The target is an ESX-1 secretion-associated protein from Rhodococcus, possibly only one domain of it. The binder is a minibinder of 86 residues. Every structure and every binding outcome below was computed, not measured, so whether any of these designs really binds is unknown.

Target sequence: MSLYVDPDELDRAAGVYTGAATDTADLVDTCPTSVDAGLATGPLTGMLAQIVTDLAGMVELLGGTGGLLTTTAQTYRDADDETAAALVRAWSE

Starting binder sequence: MSLQGQPLDKFRRFYKEVSFLVKAASSSSSSSSSSSSSSDDDAAEAIKEMEKKTKKLEKYIDKDDVESAIEVFIEMIKAFPKLFKS

Here is the predicted structure of the unmutated complex.
């Protein structure tokens, strides 16, 4: 991907990460804490708890990454097209 | 090892945990033919879909395709509650 820093592409990527974080957080909030699976109730509930714990960590990672992409996109937009182009040329050369 | 995506490490851990969960659930319902079983239907269907998505996620992680992996991850997140319908 040729990233001559298109802020709109950064925002699109940020949306993918932020959307995943939102969906994951929603799952964490609505996921049952136990399931009725007969004899498998104990093991499945334990595995569910582990998965939910890992999902909570993923919410932070995905949301943080999305926030960084959004901030980066804003930085390039705020730097004005002329200033940003000059900086990118200097960086590339 | 790819450092461009800390999410890839988390996705790998996630699909391994889900694969283990699905495997445990599958052993309790011996897979049978294509003939429809009308017994617990929704849970069995969700298990089957989750197995497919787990393999799909693994494939994208192996390719270092973070955006595709995220899309499969979202599908798994949305399908995850179906595993626990009671």

The site on the target is mostly helical and largely greasy. One stretch offers Leu44, Met47, Ile51, Leu55, Met58 and Leu61, another offers Val16, Tyr17, Ala20, Thr24 and Leu27, and a loop adds Cys31, Pro32 and Val35. Two acidic residues, Asp23 and Asp54, sit among them. The starting binder met this surface with helices 1 and 3. Its Phe11, Phe14, Phe20 and Leu21 came from helix 1, and Ile70, Phe73, Ile77, Phe80 and Phe84 from helix 3. Arg13 formed a salt bridge with target Asp54, while Glu17 placed a like charge near that same residue.

The first variant carried Val18Arg, Lys78Glu and Pro81Ser, and it was predicted to bind far worse than the start, which stayed the running best. Val18 (helix 1) had only grazed target Ile51, Lys78 (helix 3) had lain at the edge of Asp23, and Pro81 had rested against Leu27. The variant gave no reliable pose, so its new contacts are unknown. Lys78Glu may have hurt by bringing a negative charge towards Asp23, but the three mutations can't be separated.

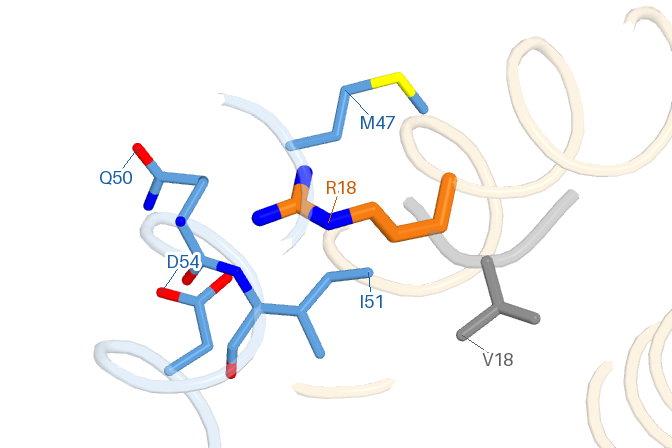
Close-up of Val18Arg laid onto the starting design's pose, with the old side chain gray, the new one orange, and target residues Met47, Gln50, Ile51 and Asp54 blue. Throughout, dashed lines are the polar contacts of just the one model drawn; some don't hold up in repeat predictions, and the text doesn't count them.

Next came Phe20Thr with Phe80Met. Predicted binding was about unchanged, and the running best stayed put. Thr20, on helix 1, kept its predecessor's contact with target Met47. On helix 3, Met80 held on to Leu27 and Ile51 but let go of Cys31 and Leu48, and Ile77 lost Asp23. Methionine is still hydrophobic, which may be why the swap at 80 was tolerated.

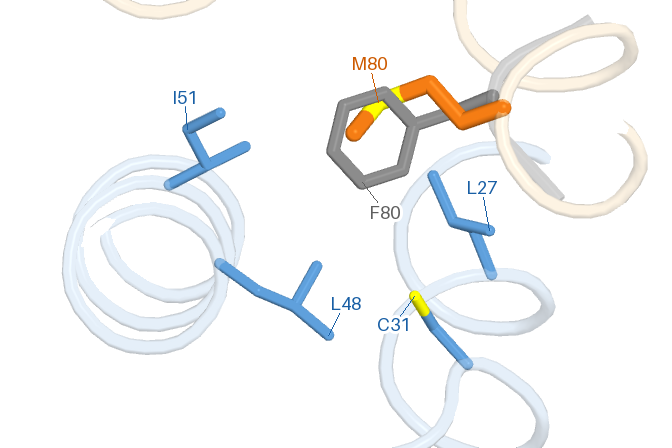
Close-up of Phe80Met with target residues Leu27, Cys31, Leu48 and Ile51.

The variant with Lys10Leu, Glu17Arg and Phe84Leu was predicted to bind worse than the running best, so it was dropped. Leu10 touched the same Met58 and Leu61 as the lysine had. Arg17 exchanged repulsion for a salt bridge with Asp54 and added contact and a hydrogen bond to Gln50, though it gave up Ile51. Near the end of helix 3, Leu84 kept Pro32 and Leu48 but lost Val35, and Phe80 lost Cys31. The thinner cover over the loop may have outweighed the better charge pairing.

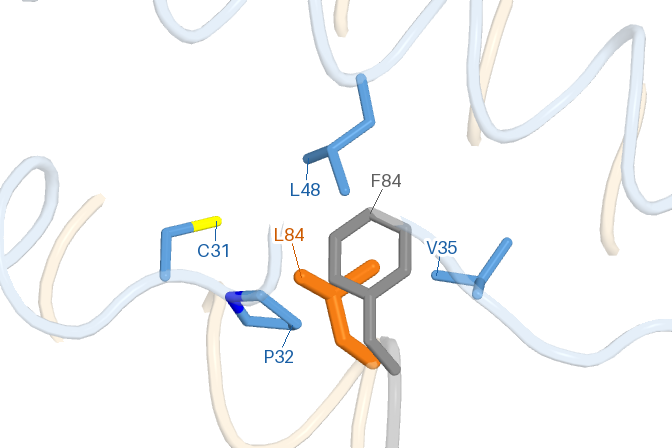
Close-up of Phe84Leu with target residues Cys31, Pro32, Val35 and Leu48.

Glu17Phe and Phe84Glu were then combined, and this variant was predicted to bind far worse; the running best was still the start. Glu17 had touched Ile51 with Asp54 close by, and Phe84 had sat among Pro32, Val35 and Leu48. Again no dependable pose emerged. A charged glutamate in that hydrophobic pocket is a plausible cost, though Glu17Phe can't be cleared.

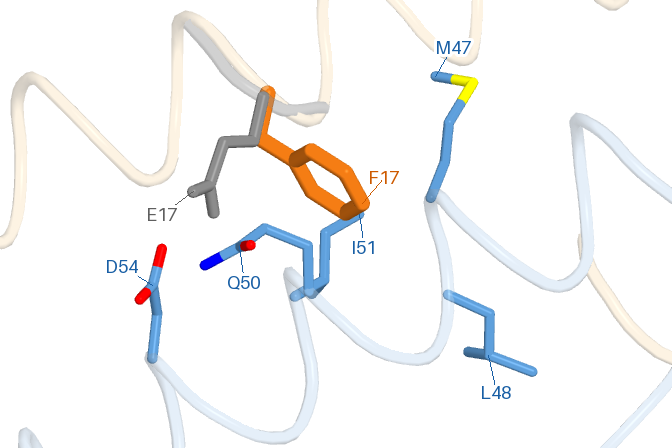
Close-up of Glu17Phe laid onto the earlier design's pose, with target residues Met47, Leu48, Gln50, Ile51 and Asp54.

With Gln6Leu, Glu17Asn and Ile77His together, predicted binding was greatly reduced, and the variant was set aside. Gln6 had lain on target Leu61, while Ile77, midway along the helix 3 contact surface, had touched Asp23, Thr24, Leu27 and Leu55. The variant's contacts couldn't be modelled reliably. An aromatic ring may simply suit position 77 less well than a compact, branched side chain.

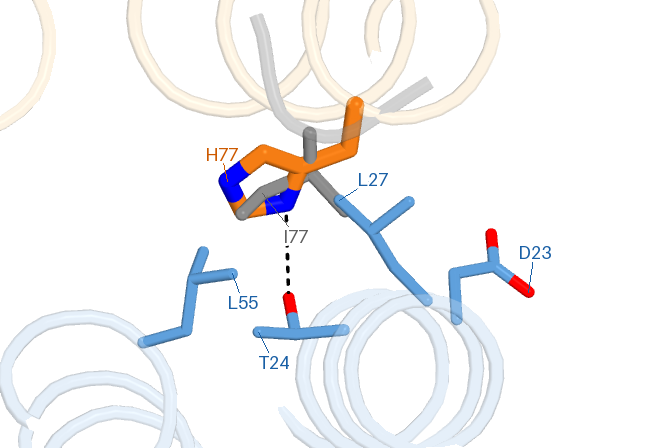
Close-up of Ile77His with target residues Asp23, Thr24, Leu27 and Leu55.

Lys10Arg plus Leu21Phe was predicted to bind better than the start and became the new running best. Arg10 kept the positive charge and the contacts with Met58 and Leu61. Phe21, on helix 1, held its predecessor's Leu44, Met47 and Ile51 and reached Val35 as well. The larger aromatic side chain probably covers more of this greasy patch, though the arginine may have contributed.

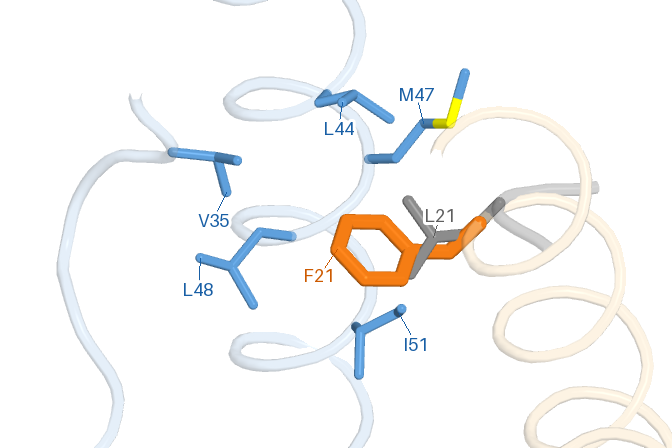
Close-up of Leu21Phe with target residues Val35, Leu44, Met47, Leu48 and Ile51.

On that background, Glu17Arg and Ser37Tyr left predicted binding about the same, so neither was carried forward. Arg17 turned the like-charge meeting with Asp54 into a salt bridge but lost Ile51. Tyr37, on helix 2, found Val35 where serine had no steady partner, while Leu3 lost Leu68. These gains and losses may have cancelled out; the contacts don't settle it.

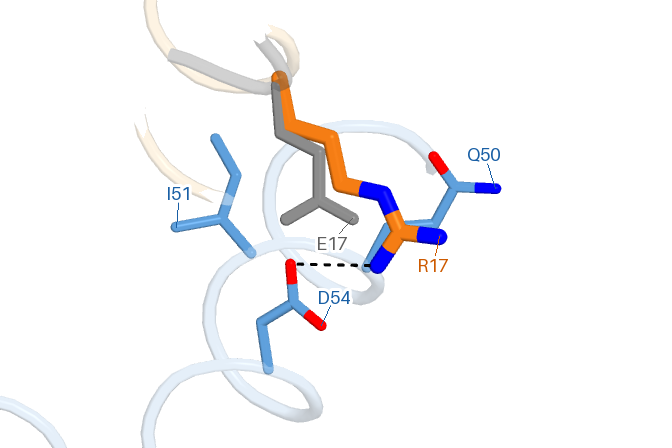
Close-up of Glu17Arg with target residues Gln50, Ile51 and Asp54.

A variant with Phe14Leu, Glu17Lys and Lys78Gln was predicted to bind worse, and the running best held. Phe14 had covered Ile51, Leu55 and Met58; Leu14 kept only Leu55. Lys17 gained a salt bridge with Asp54, but Arg13 lost its own, and Phe73 lost Thr24. Gln78 stayed at the margin of Asp23, much like the lysine. The smaller side chain at 14 is a likely contributor, not a proven one.

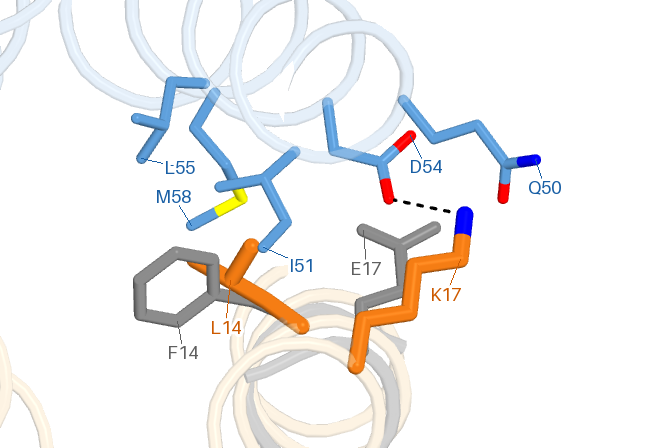
Close-up of Glu17Lys and Phe14Leu with target residues Gln50, Ile51, Asp54, Leu55 and Met58.

Ile74Ala and Lys78Leu, both on helix 3, made no clear difference to predicted binding, and the running best stayed as it was. Ala74 still touched target Ala20, and Leu78 settled more firmly against Asp23. Phe73 picked up Leu62, whereas Leu3 lost Leu68 and Glu17 lost its packing against Asp54. Leucine has no charge or polar group to offer Asp23, which may be why the closer contact brought no gain.

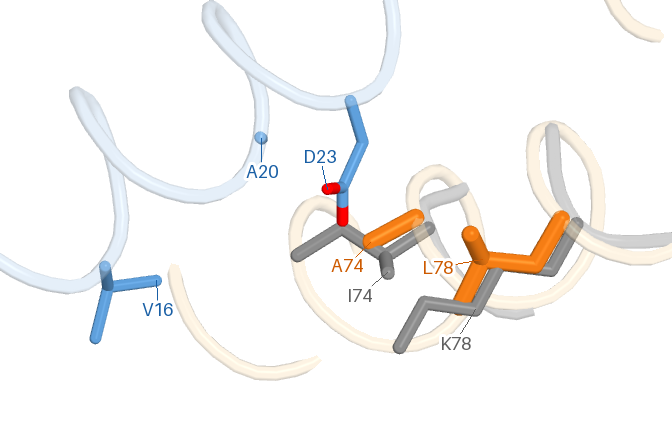
Close-up of Ile74Ala and Lys78Leu with target residues Val16, Ala20 and Asp23.

Glu67Gln, Ile77Phe and Phe84Ile went in together, and the result was predicted to bind far worse than the running best. Glu67 had only skimmed target Ala13, Ile77 had met Asp23, Leu27 and Leu55, and Phe84 had filled in around Pro32, Val35 and Leu48. No trustworthy pose came out. As with His77, a ring at 77 may fit poorly, but the loss of the aromatic at 84 is an equally open explanation.

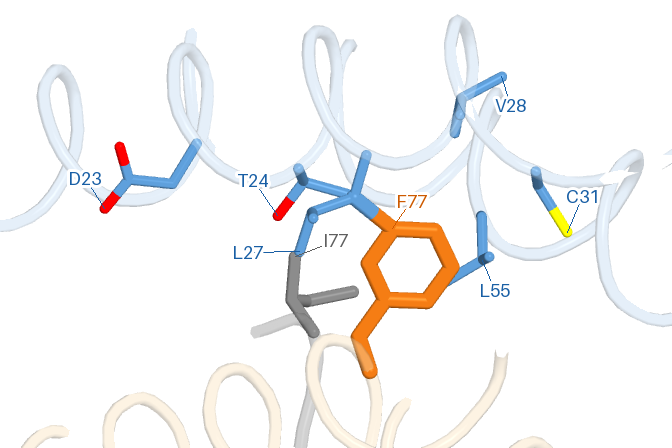
Close-up of Ile77Phe with target residues Asp23, Thr24, Leu27, Val28, Cys31 and Leu55.

For Phe21Tyr, Ala24Ser and Ile77Thr, predicted binding was roughly level with the running best, which remained in place. Tyr21 kept Leu44, Met47 and Ile51 but lost Val35, and Ser24 still touched Met47. Thr77 retained only Leu27, and Glu17 no longer packed against Asp54. Tyrosine's retained aromatic ring may account for the tolerance at 21; why the thinner contact at 77 cost so little isn't clear.

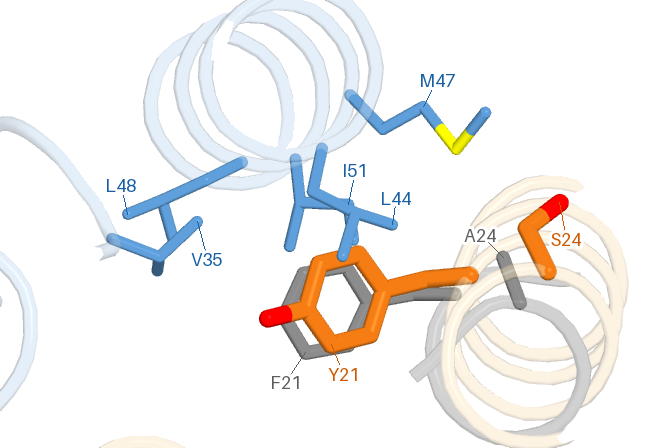
Close-up of Phe21Tyr and Ala24Ser with target residues Val35, Leu44, Met47, Leu48 and Ile51.

Pro7Ile, Glu17Tyr and Lys78Tyr gave a variant predicted to bind far better, and it became the running best. Near the start of helix 1, Pro7 had touched only the target's Tyr17; Ile7 also reached Leu61, Leu62 and Thr65. The binder's new Tyr17 kept Ile51 and Asp54 and added Gln50. Tyr78 packed against Asp23 and hydrogen-bonded to it. Ser2 gained Ser92 and Glu93, including a backbone-to-backbone hydrogen bond with the latter, while Leu3, Arg10 and Ile77 each lost a contact. Removing the negative charge at 17 probably helped, but the credit is shared.

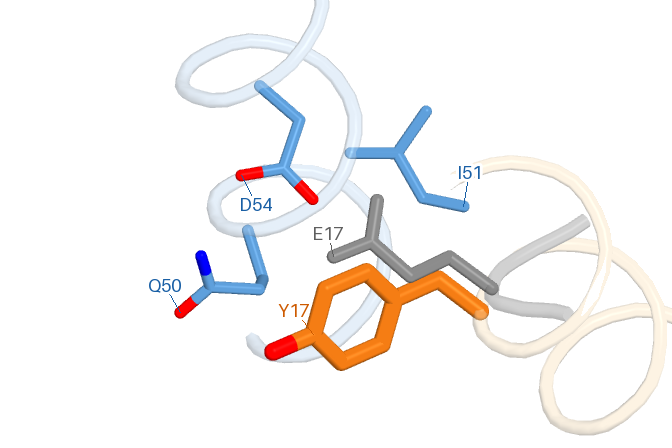
Close-up of Glu17Tyr with target residues Gln50, Ile51 and Asp54.

Tyr17Arg with Ile74Leu was predicted to bind better again and replaced the running best. Arg17 gave up Ile51 but kept Gln50 and Asp54, now with a salt bridge to the aspartate. Leu74 rested on Ala20 just as isoleucine had, and Phe84 lost Val35. The opposite charge facing Asp54 is the likelier source of the gain, although Ile74Leu wasn't tested apart from it.

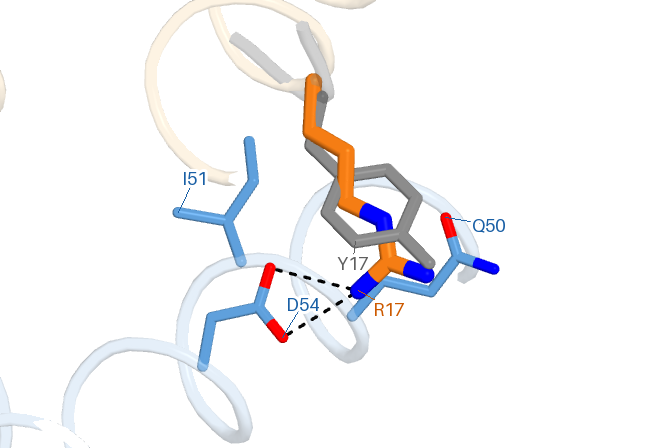
Close-up of Tyr17Arg with target residues Gln50, Ile51 and Asp54.

Ser37Tyr, Phe80Leu and Phe84Leu left predicted binding about unchanged, so the running best stood. Tyr37 found no steady partner this time. Leu80 merely skimmed Leu27 and Ile51 and lost Cys31 and Leu48, whereas Leu84 kept both Pro32 and Leu48. Val66 gained the target's Tyr17. The contacts don't explain why the weaker packing at 80 carried no clear penalty.

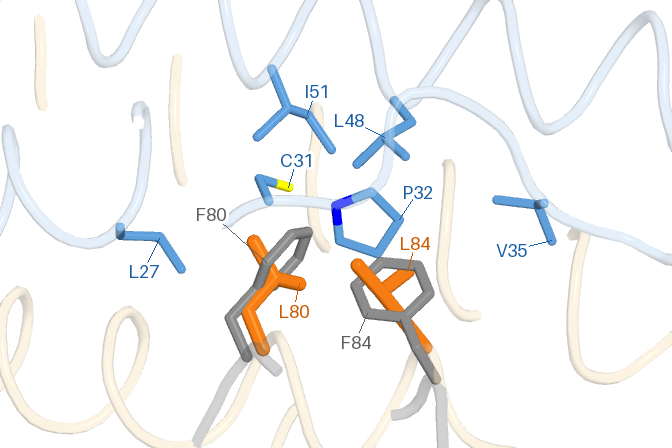
Close-up of Phe84Leu and Phe80Leu with target residues Leu27, Cys31, Pro32, Val35, Leu48 and Ile51.

The pair Leu3Pro and Ala25Val was predicted to bind worse, and it was not kept. Leu3 had packed against Thr65 and Trp91, with a backbone-to-backbone hydrogen bond to Ala90; Pro3 kept only Thr65. Gln4 lost its backbone hydrogen bond with Trp91 and its contact with Ser92, and Ser2 lost Ser92 too. Val25 still touched Leu44. Proline's backbone is less able to hydrogen-bond, which probably disturbed this end of the binder.

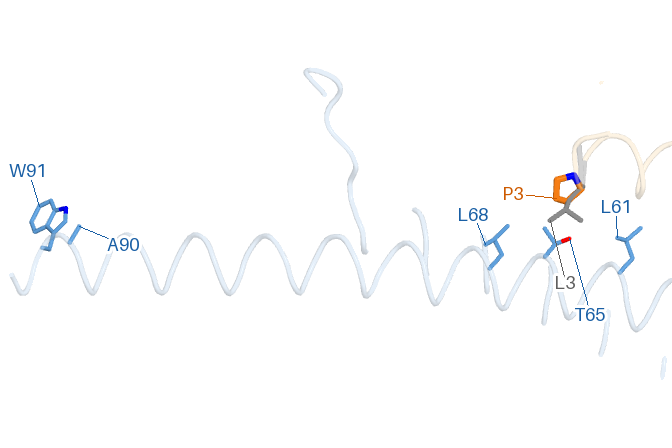
Close-up of Leu3Pro with target residues Leu61, Thr65, Leu68, Ala90 and Trp91.

Arg13Leu, Phe20Leu and Ile70Ala were predicted to bind far worse as a set, leaving the running best unchanged. Leu13 still lay against Asp54 but without the salt bridge. Leu20 only skimmed Met47, and Ala70 lost Val16 and hardly reached the target's Tyr17. Leu3 also lost Thr65, while Val66 and Leu74 gained minor contacts. The lost charge at 13 and the smaller side chain at 70 are both plausible costs.

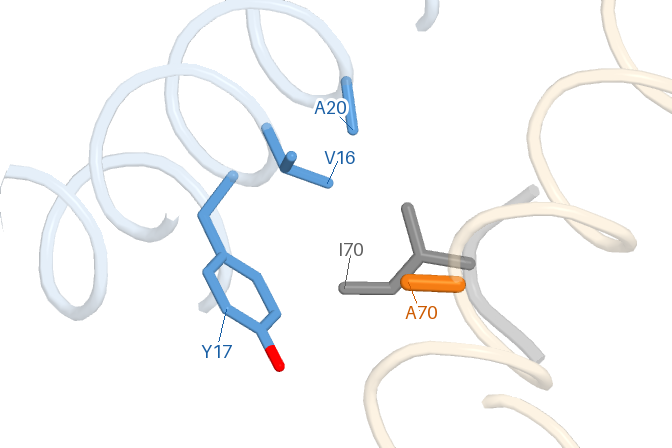
Close-up of Ile70Ala with target residues Val16, Tyr17 and Ala20.

The overall best was therefore the variant that introduced Tyr17Arg and Ile74Leu. Relative to the start it carries Pro7Ile, Lys10Arg, Glu17Arg, Leu21Phe, Ile74Leu and Lys78Tyr, and it is predicted to bind far better.

Final binder sequence: MSLQGQILDRFRRFYKRVSFFVKAASSSSSSSSSSSSSSDDDAAEAIKEMEKKTKKLEKYIDKDDVESAIEVFLEMIYAFPKLFKS

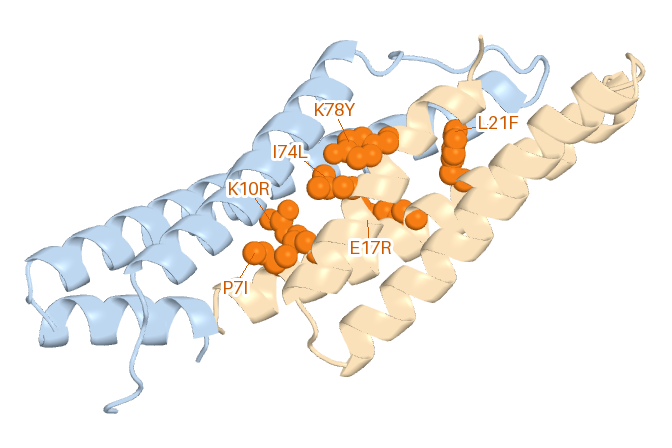
The whole final complex, with the target pale blue, the binder pale orange, and the side chains that differ from the start shown as orange spheres.

As for what this target wants from a binder, the predictions favor two helices presenting hydrophobic side chains, with a few polar groups placed at the acidic spots. Every variant combined mutations, so these lessons are leanings. On helix 1, Ile7, Phe11, Phe14 and an aromatic at 21 cover the stretch from Leu44 to Thr65. On helix 3, Ile70, Phe73, Ile77 and Phe84 cover the other stretch and the loop. Position 77 seems to prefer a compact, branched side chain: threonine was tolerated, while histidine and phenylalanine appeared only in variants that did far worse. At 84, keep phenylalanine; leucine gave mixed results, and glutamate and isoleucine both came with large losses.

Asp54 favors positive charge, from Arg13 and Arg17 together, though a salt bridge from 17 did not rescue variants that lost packing elsewhere. Asp23 seems best served by Tyr78, and a negative charge there is best avoided. Near the start of the binder, keep proline out of position 3 so that the backbone can pair with Ala90 to Glu93. Positions 74 and 80 look more forgiving, since smaller or more flexible hydrophobic side chains there brought no clear loss.